# Shaping a minibinder against dynein light chain

Our target is an avian dynein light chain: MGDQKAVIKDTDMSEEMQQEAVDCAILALEKYNVEKEIAALIKREFEKKYSPTWHCIVGRKFGSYVSHETKHFIFFLVRGVNILLFKAG

Our starting design is a minibinder of 88 residues: MDEFTKPYSKRKDGALAIVYGEDQNGNFWVKFIGKSPNGPIYEDEPKPVKSREELLEALKEVLEKVKKYFPDDKEAIEALEKVIKKLQ

Modelled complex:
Amino acid sequence: MGDQKAVIKDTDMSEEMQQEAVDCAILALEKYNVEKEIAALIKREFEKKYSPTWHCIVGRKFGSYVSHETKHFIFFLVRGVNILLFKAG
Amino acid sequence: MDEFTKPYSKRKDGALAIVYGEDQNGNFWVKFIGKSPNGPIYEDEPKPVKSREELLEALKEVLEKVKKYFPDDKEAIEALEKVIKKLQ
Repeated sequence: MGDQKAVIKDTDMSEEMQQEAVDCAILALEKYNVEKEIAALIKREFEKKYSPTWHCIVGRKFGSYVSHETKHFIFFLVRGVNILLFKAG
Repeated sequence: MDEFTKPYSKRKDGALAIVYGEDQNGNFWVKFIGKSPNGPIYEDEPKPVKSREELLEALKEVLEKVKKYFPDDKEAIEALEKVIKKLQ
């Protein structure tokens, strides 16, 4: 609705983990404006909390095919950028 | 040209990820991640390409890797073939 900060496009994460991904992305976007650096911060934070190995892609326009660990995938839009975050490995 | 983006995910243990797109400067890129059951996680730095034609060639190279190392993942092969056809 009008008060949501992110649009979740696809996920199998718990609601708690989804909120953590969104919060982490917002902090990364406040700190960096290079997509690679934003993705690196999100990857590092999730690896600290949920163990390696995570992959994160930040961009305006990309397509993907990913296989991932169950309950460890999210694709969402926040502040005009799409973010793909998933655990594989 | 501008309709090559579509996210797709498949819940399966073992990593295979193919990501392709356009950066904020209008350059294209391709990223391939592959992990065999007993192998290391493959490289992941996005490879920039300078044109749609180079993007097509990079995606075709990724398709050949998927066919060689993940031949049983028919959905991935079909999805990538559809993207390549759409970009042609």

The site centers on a target strand running from F62 to H68. The binder's second strand pairs with it through backbone hydrogen bonds, while binder A17 and V19 face a largely hydrophobic patch that includes target I57, F62, V66 and F86. Every structure and binding effect we discuss is computed, and none is measured. Each round starts from the best design so far.

## The paired strands and their surroundings

We begin with L16F, and predicted affinity is lower. Binder L16 hydrogen-bonds through its backbone to target S67. Phenylalanine has the same backbone groups, so its bulky ring may be the difficulty, but the model cannot place this variant reliably enough to tell us.

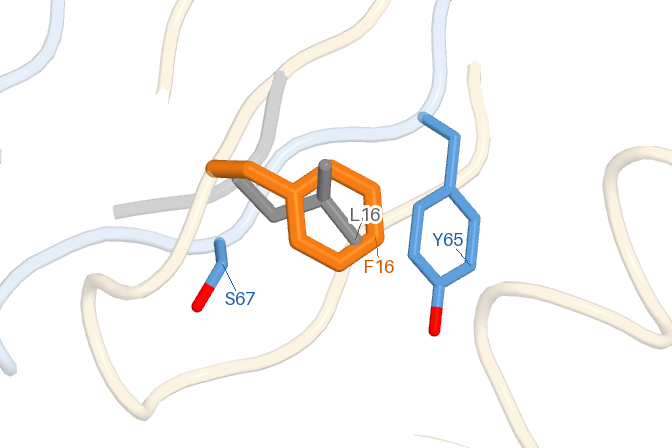
L16F beside target Y65 and S67, with the old side chain in gray, the new one in orange and target residues in blue. Dashes in these pictures mark polar contacts in a single prediction; a bond that most other predictions lack is treated as absent in the text.

Next comes K12V+A17V+D23Q+E45S, which scores far below the starting design. Binder A17 rests against target V66 and F86, and binder E45 forms a salt bridge with target K36. Valine could crowd the first site, and serine lacks the charge for the second. With no dependable structure for the variant, we cannot separate these possibilities.

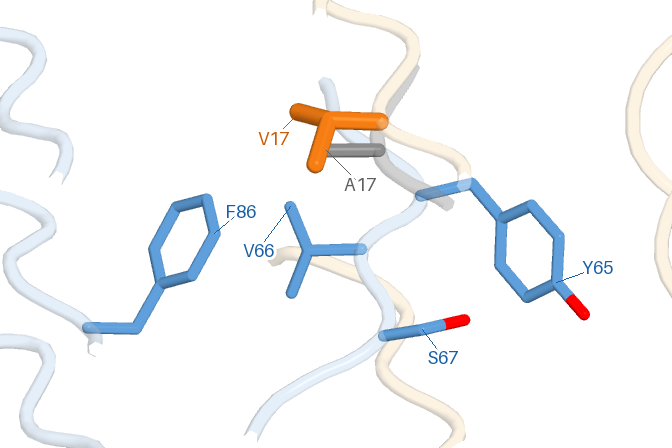
A17V with target Y65, V66, S67 and F86.

A76E is expected to hurt binding. Binder A76, in the second helix, lies against the ring of target Y65. The new arrangement is uncertain, but a long, charged side chain plausibly fits poorly where a methyl group meets an aromatic surface.

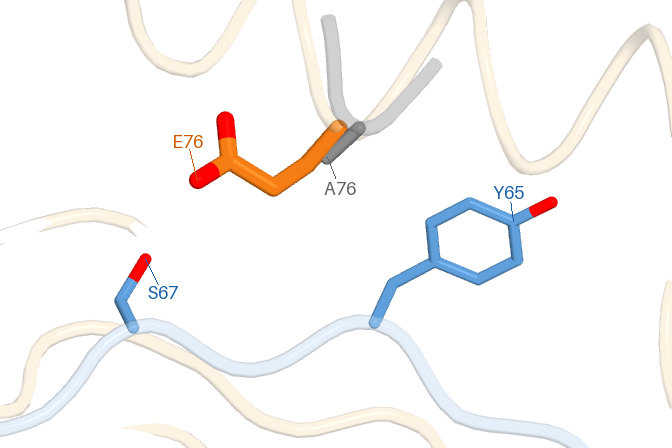
A76E near target Y65 and S67.

With T5I+K6P+Y20L+D73E, the design is less likely to bind, by the model. Binder Y20 pairs with and covers target G63, and binder D73 hydrogen-bonds to target Y65. Leucine may cover glycine less well, and proline could disturb the binder's first strand. Both are guesses, since no clear binding mode emerges.

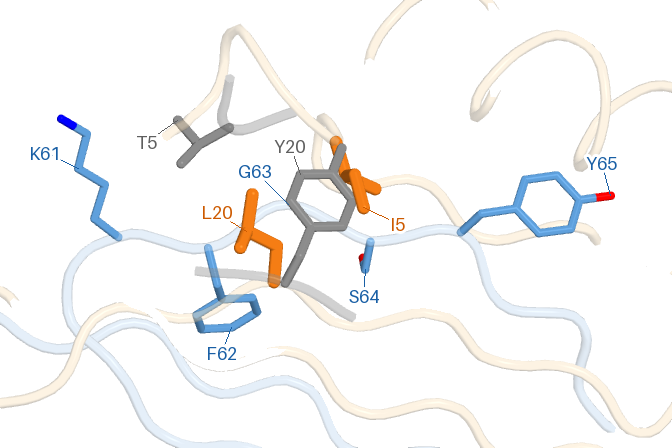
T5I and Y20L, with the variant laid onto the earlier design's pose, along target K61 to Y65.

R11H leaves predicted affinity about the same. Neither arginine nor histidine keeps a steady hold on the target from this binder loop, which fits the neutral result. We stay with the starting design.

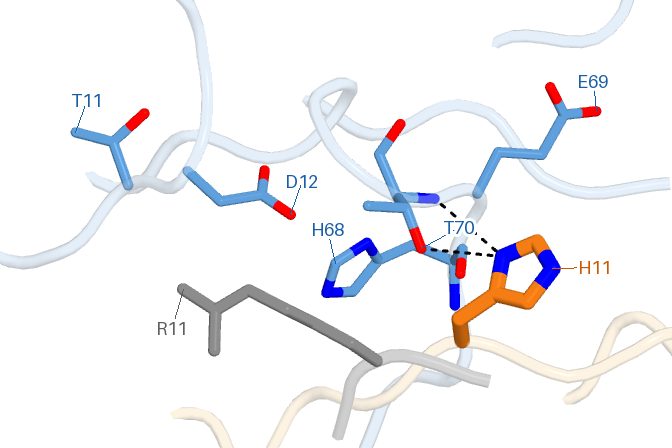
R11H with target T11, D12, H68, E69 and T70.

Now take K12E+A17E+E22L+Q24M, expected to be a much weaker binder. Binder E22 pairs its backbone with target K61, while binder Q24 only grazes the target. The variant has no reliable placement, but one suspect is A17E, which would bring a charge against hydrophobic target V66 and F86.

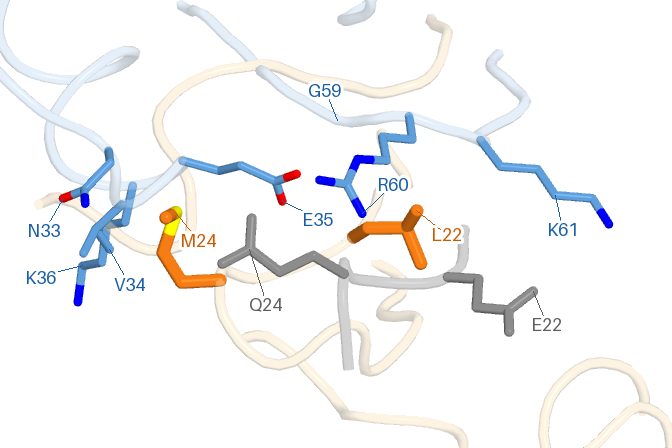
Q24M and E22L, overlaid on the earlier design's pose, near target N33, E35, R60 and K61.

S9Y+K10L+W29I+E45D also scores far below the starting design. Binder W29 spreads its ring over target I57 and F62, and binder E45 reaches target K36. Smaller replacements might fall short of those partners, while the other changes sit where binder K10 pairs with target H68. The model offers no trustworthy complex to check this against.

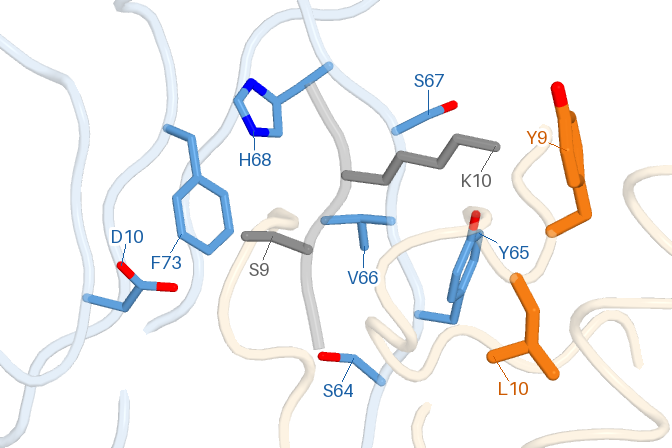
S9Y and K10L, overlaid on the earlier design's pose, near target Y65, S67, H68 and F73.

## The binder's first strand

Y8R raises predicted affinity. The binder's tyrosine lies against target Y65 and pairs its backbone with target V66. Arginine instead forms a salt bridge with target D10 and rests along target H68 and F73. Its neighbors shift too: binder S9 gains hydrogen bonds to target Y65 and H68, and binder K10 meets target T70. Arginine seems well suited here, with a long stem to lay over the rings and a positive tip for the acid. We carry Y8R forward.

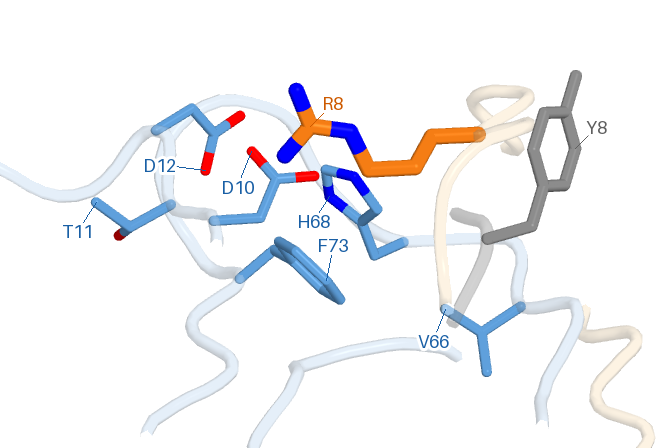
Y8R, with the old binder laid onto the new pose, near target D10, D12, V66, H68 and F73.

On that background, P7V+D13K+G39E+P46E is expected to help. Binder P7 hardly meets the target, whereas V7 makes backbone hydrogen bonds with target S64 and V66 and leans on target Y65. Proline lacks the amide hydrogen used in strand pairing, so valine may let the pairing extend. Nearby, binder F4, T5 and K6 gain contacts with target K61, S64 and F62, respectively.

In the binder's fourth strand, E46 takes over from E45 in the salt bridge to target K36, while binder K13 and E39 make no lasting contact. We cannot credit any one change, and all four enter the best design so far.

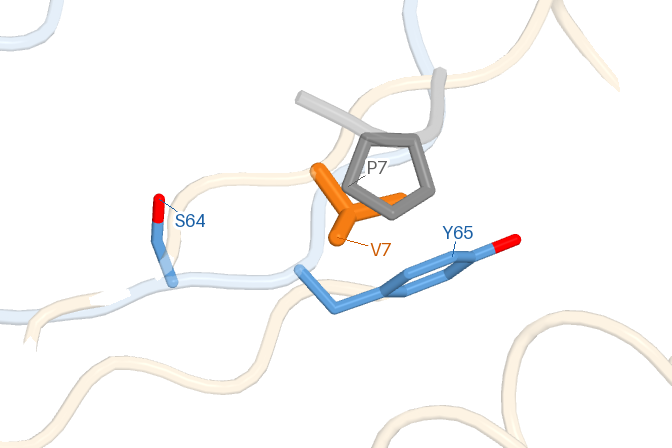
P7V beside target S64 and Y65.

## Across the face of the sheet

I33L sharply lowers predicted affinity. Both side chains touch target H55 from the binder's third strand, but elsewhere binder F4 leaves target K61, binder K6 loses its hydrogen bond to target F62, and binder R8 stops packing against target D10. Moving the side chain's branch point may shift how the sheet sits. The local contact alone does not explain so large an effect.

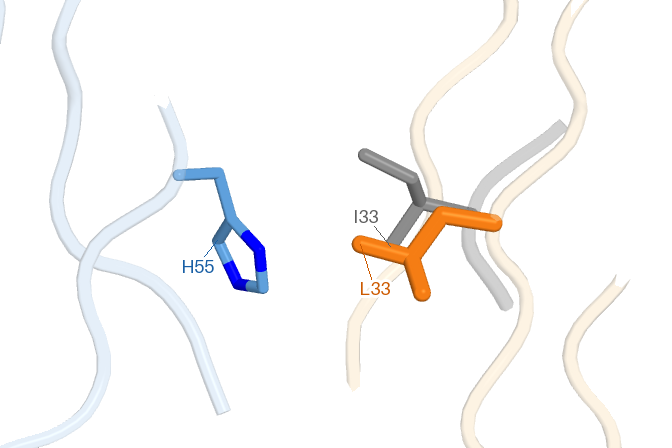
I33L next to target H55.

E22Y makes the design far less likely to bind, by the model. The backbone bond to target K61 survives, and binder Q24 gains contacts with target N33 and E35, although binder K31 comes away from target I57. Perhaps a negative charge matters beside target R60 and K61, and the added contacts cannot make up for removing it.

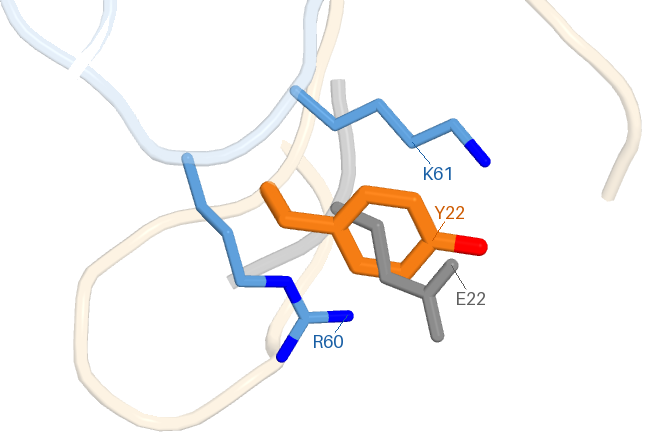
E22Y beside target R60 and K61.

V7L+A17I+V19R+Y20F scores far below the best design so far. Binder L7 still touches target Y65 but loses the backbone pairing with target S64 and V66. Binder I17 trades target V66 for H55, and binder R19 keeps target I57 while giving up F62 and S64. Binder F20 preserves the contacts with target G63. Larger side chains at 17 and 19 may push the surfaces apart, though neither is tested alone.

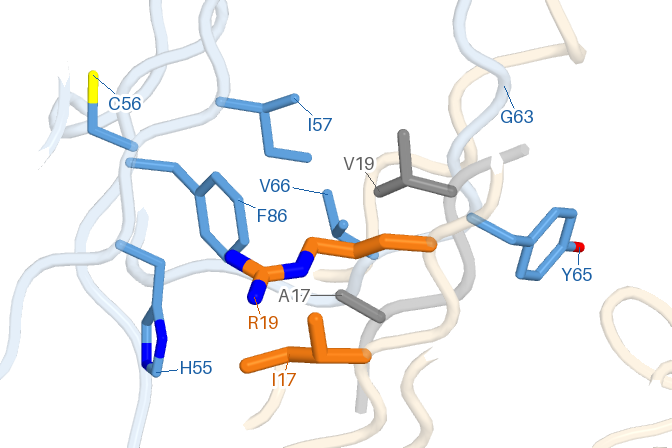
V19R and A17I among target H55, I57, V66 and F86.

## The rim and center of the site

With K6R, we have a design that is expected to be a stronger binder. Binder K6 touches target F75 and hydrogen-bonds to the backbone of target F62. Arginine gives up that bond, keeps F75 and adds packing against target G63, while the backbone of binder D23 gains a hydrogen bond to target R60. Its broad, flat end may cover this surface better than lysine does. We keep K6R.

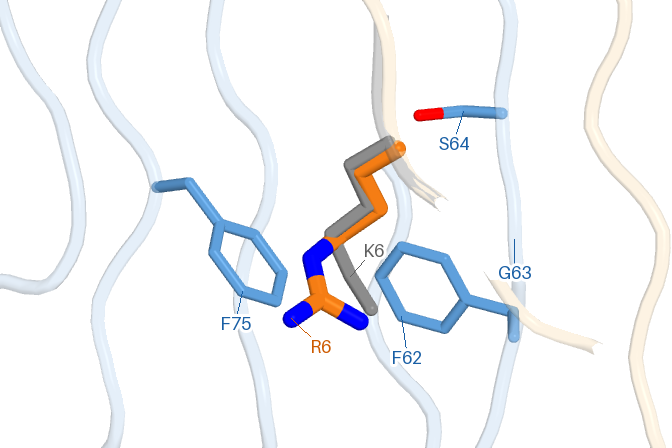
K6R with target F62, G63, S64 and F75.

G34A scores level with the best design so far. Neither residue holds a contact with the target from this spot in the binder's third strand. Elsewhere, binder R6 picks up a hydrogen bond to the backbone of target F62, and binder D23 loses its bond to target R60. We retain glycine.

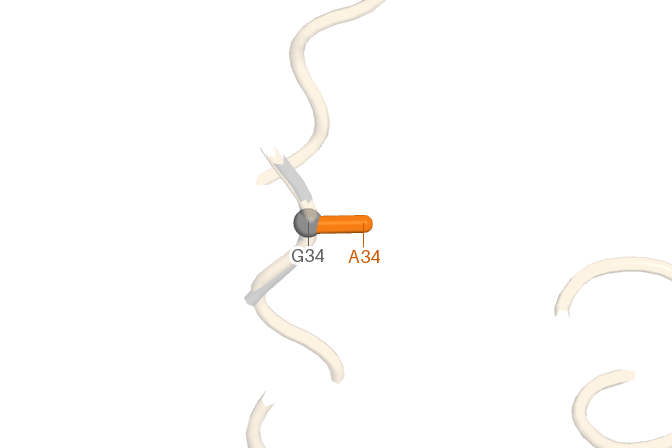
G34A, with no target residue close enough to be drawn.

For R8I+G14R+A17P+V19T, predicted affinity is much lower. Binder R8 by now forms salt bridges with target D10 and D12, which isoleucine cannot do. Binder G14 bonds to the backbone of target G89 and may need glycine's flexibility. Proline could distort the second strand, and threonine would bring a polar group toward target I57 and F62. The model settles on no clear complex, so any of these might contribute.

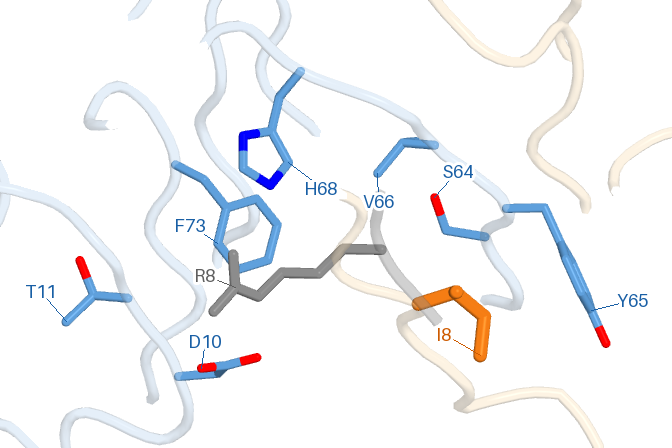
R8I near target D10, H68 and F73.

K31W is expected to weaken binding. Lysine and tryptophan both rest on target I57 from the binder's third strand, so the contacts do not explain the difference. The larger ring finds no additional partner, and we keep lysine.

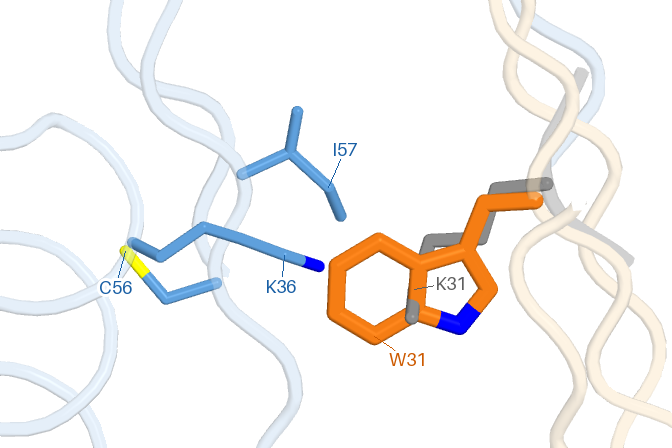
K31W with target K36, C56 and I57.

P48K makes no appreciable difference to predicted affinity. This position in the binder's fourth strand has no steady partner on the target before or after. Binder R6 comes close to the like charge of target K9, and binder D23 again loses its bond to target R60, apparently at little cost. The change is not kept.

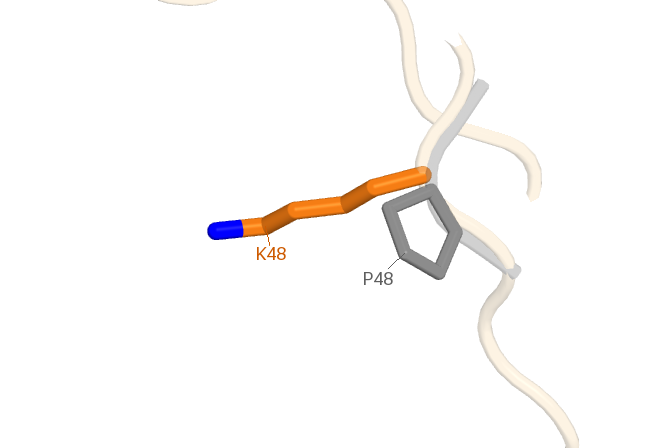
P48K, with no target residue near enough to appear.

A17L+Y20R+D23E+W29R is expected to hurt a great deal. Binder A17 fits against target V66 and F86, while the rings of binder Y20 and W29 cover target G63 and F62. Enlarging the alanine and replacing both rings with charged groups could spoil this largely nonpolar packing. That remains an inference, because the variant cannot be positioned with confidence.

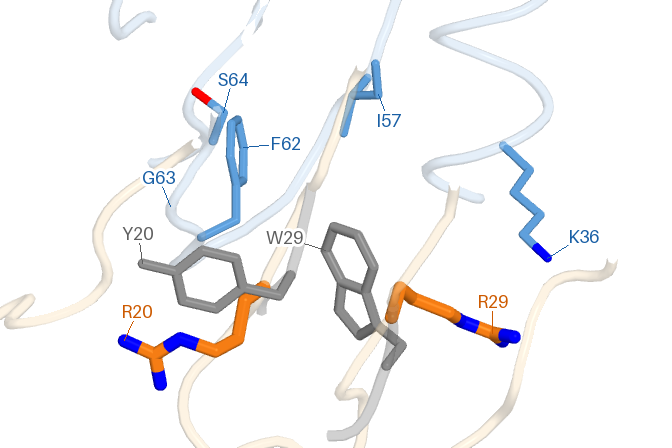
Y20R and W29R, overlaid on the earlier design's pose, near target K36, I57, F62 and G63.

S9E scores below the best design so far. Binder S9 hydrogen-bonds to target Y65 and pairs its backbone with target V66 and H68. Glutamate only brushes target V66, S67 and H68, and the bond from binder D23 to target R60 is also lost. A small polar side chain probably lets the backbones approach closely enough to pair.

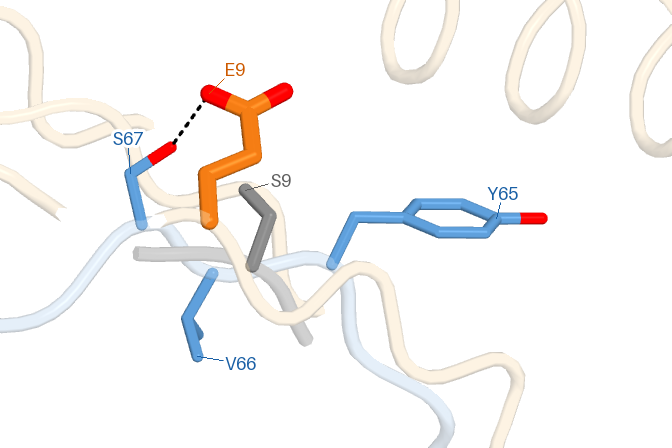
S9E beside target Y65, V66 and S67.

## The whole interface

The best design overall carries K6R+P7V+Y8R+D13K+G39E+P46E. Its predicted affinity is far higher than that of the starting design, and its interface is modelled with confidence.

Here is its sequence: MDEFTRVRSKRKKGALAIVYGEDQNGNFWVKFIGKSPNEPIYEDEEKPVKSREELLEALKEVLEKVKKYFPDDKEAIEALEKVIKKLQ

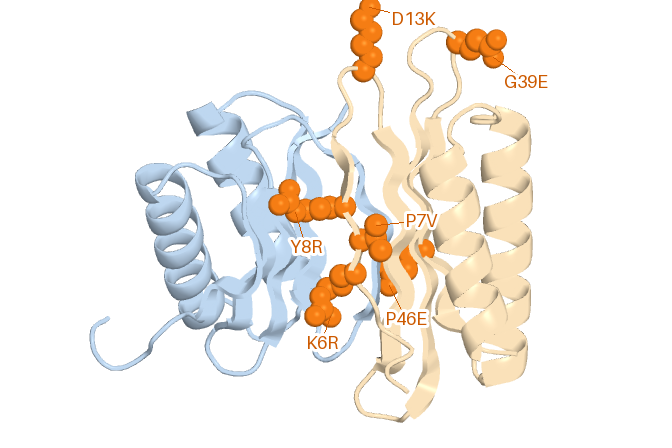
The whole final complex, with the target in pale blue, the binder in pale orange and side chains that differ from the start as orange spheres.

So what does this target want from a binder? The predictions favor backbone pairing along target K61 to H68, supplied by binder T5, V7, S9 and R11 in and around the first strand, and by L16, I18, Y20 and E22 in the second. On the first strand, they favor arginine at 8, to span target H68 and F73 and reach D10 and D12, and arginine at 6, against target G63 and F75. Single changes support both, and also support serine over glutamate at 9. Valine at 7 and an acid at 46, facing target K36, appear suitable, though they are introduced only within a group.

Across the sheet, the predictions favor compact nonpolar side chains at binder 17 and 19 and aromatic rings at 20 and 29. Every variant that replaces A17 scores far lower, but the evidence for all these positions comes from combined changes. Single changes argue for keeping binder L16, K31 and I33, the acidic E22 beside target K61, and the small A76 against target Y65.

The things to avoid, by the model, are extra bulk or charge against the hydrophobic patch, proline within the pairing strands, and glutamate in place of the small residues beside target Y65. Even a swap as mild as leucine for isoleucine, at binder 33, can carry a large predicted cost.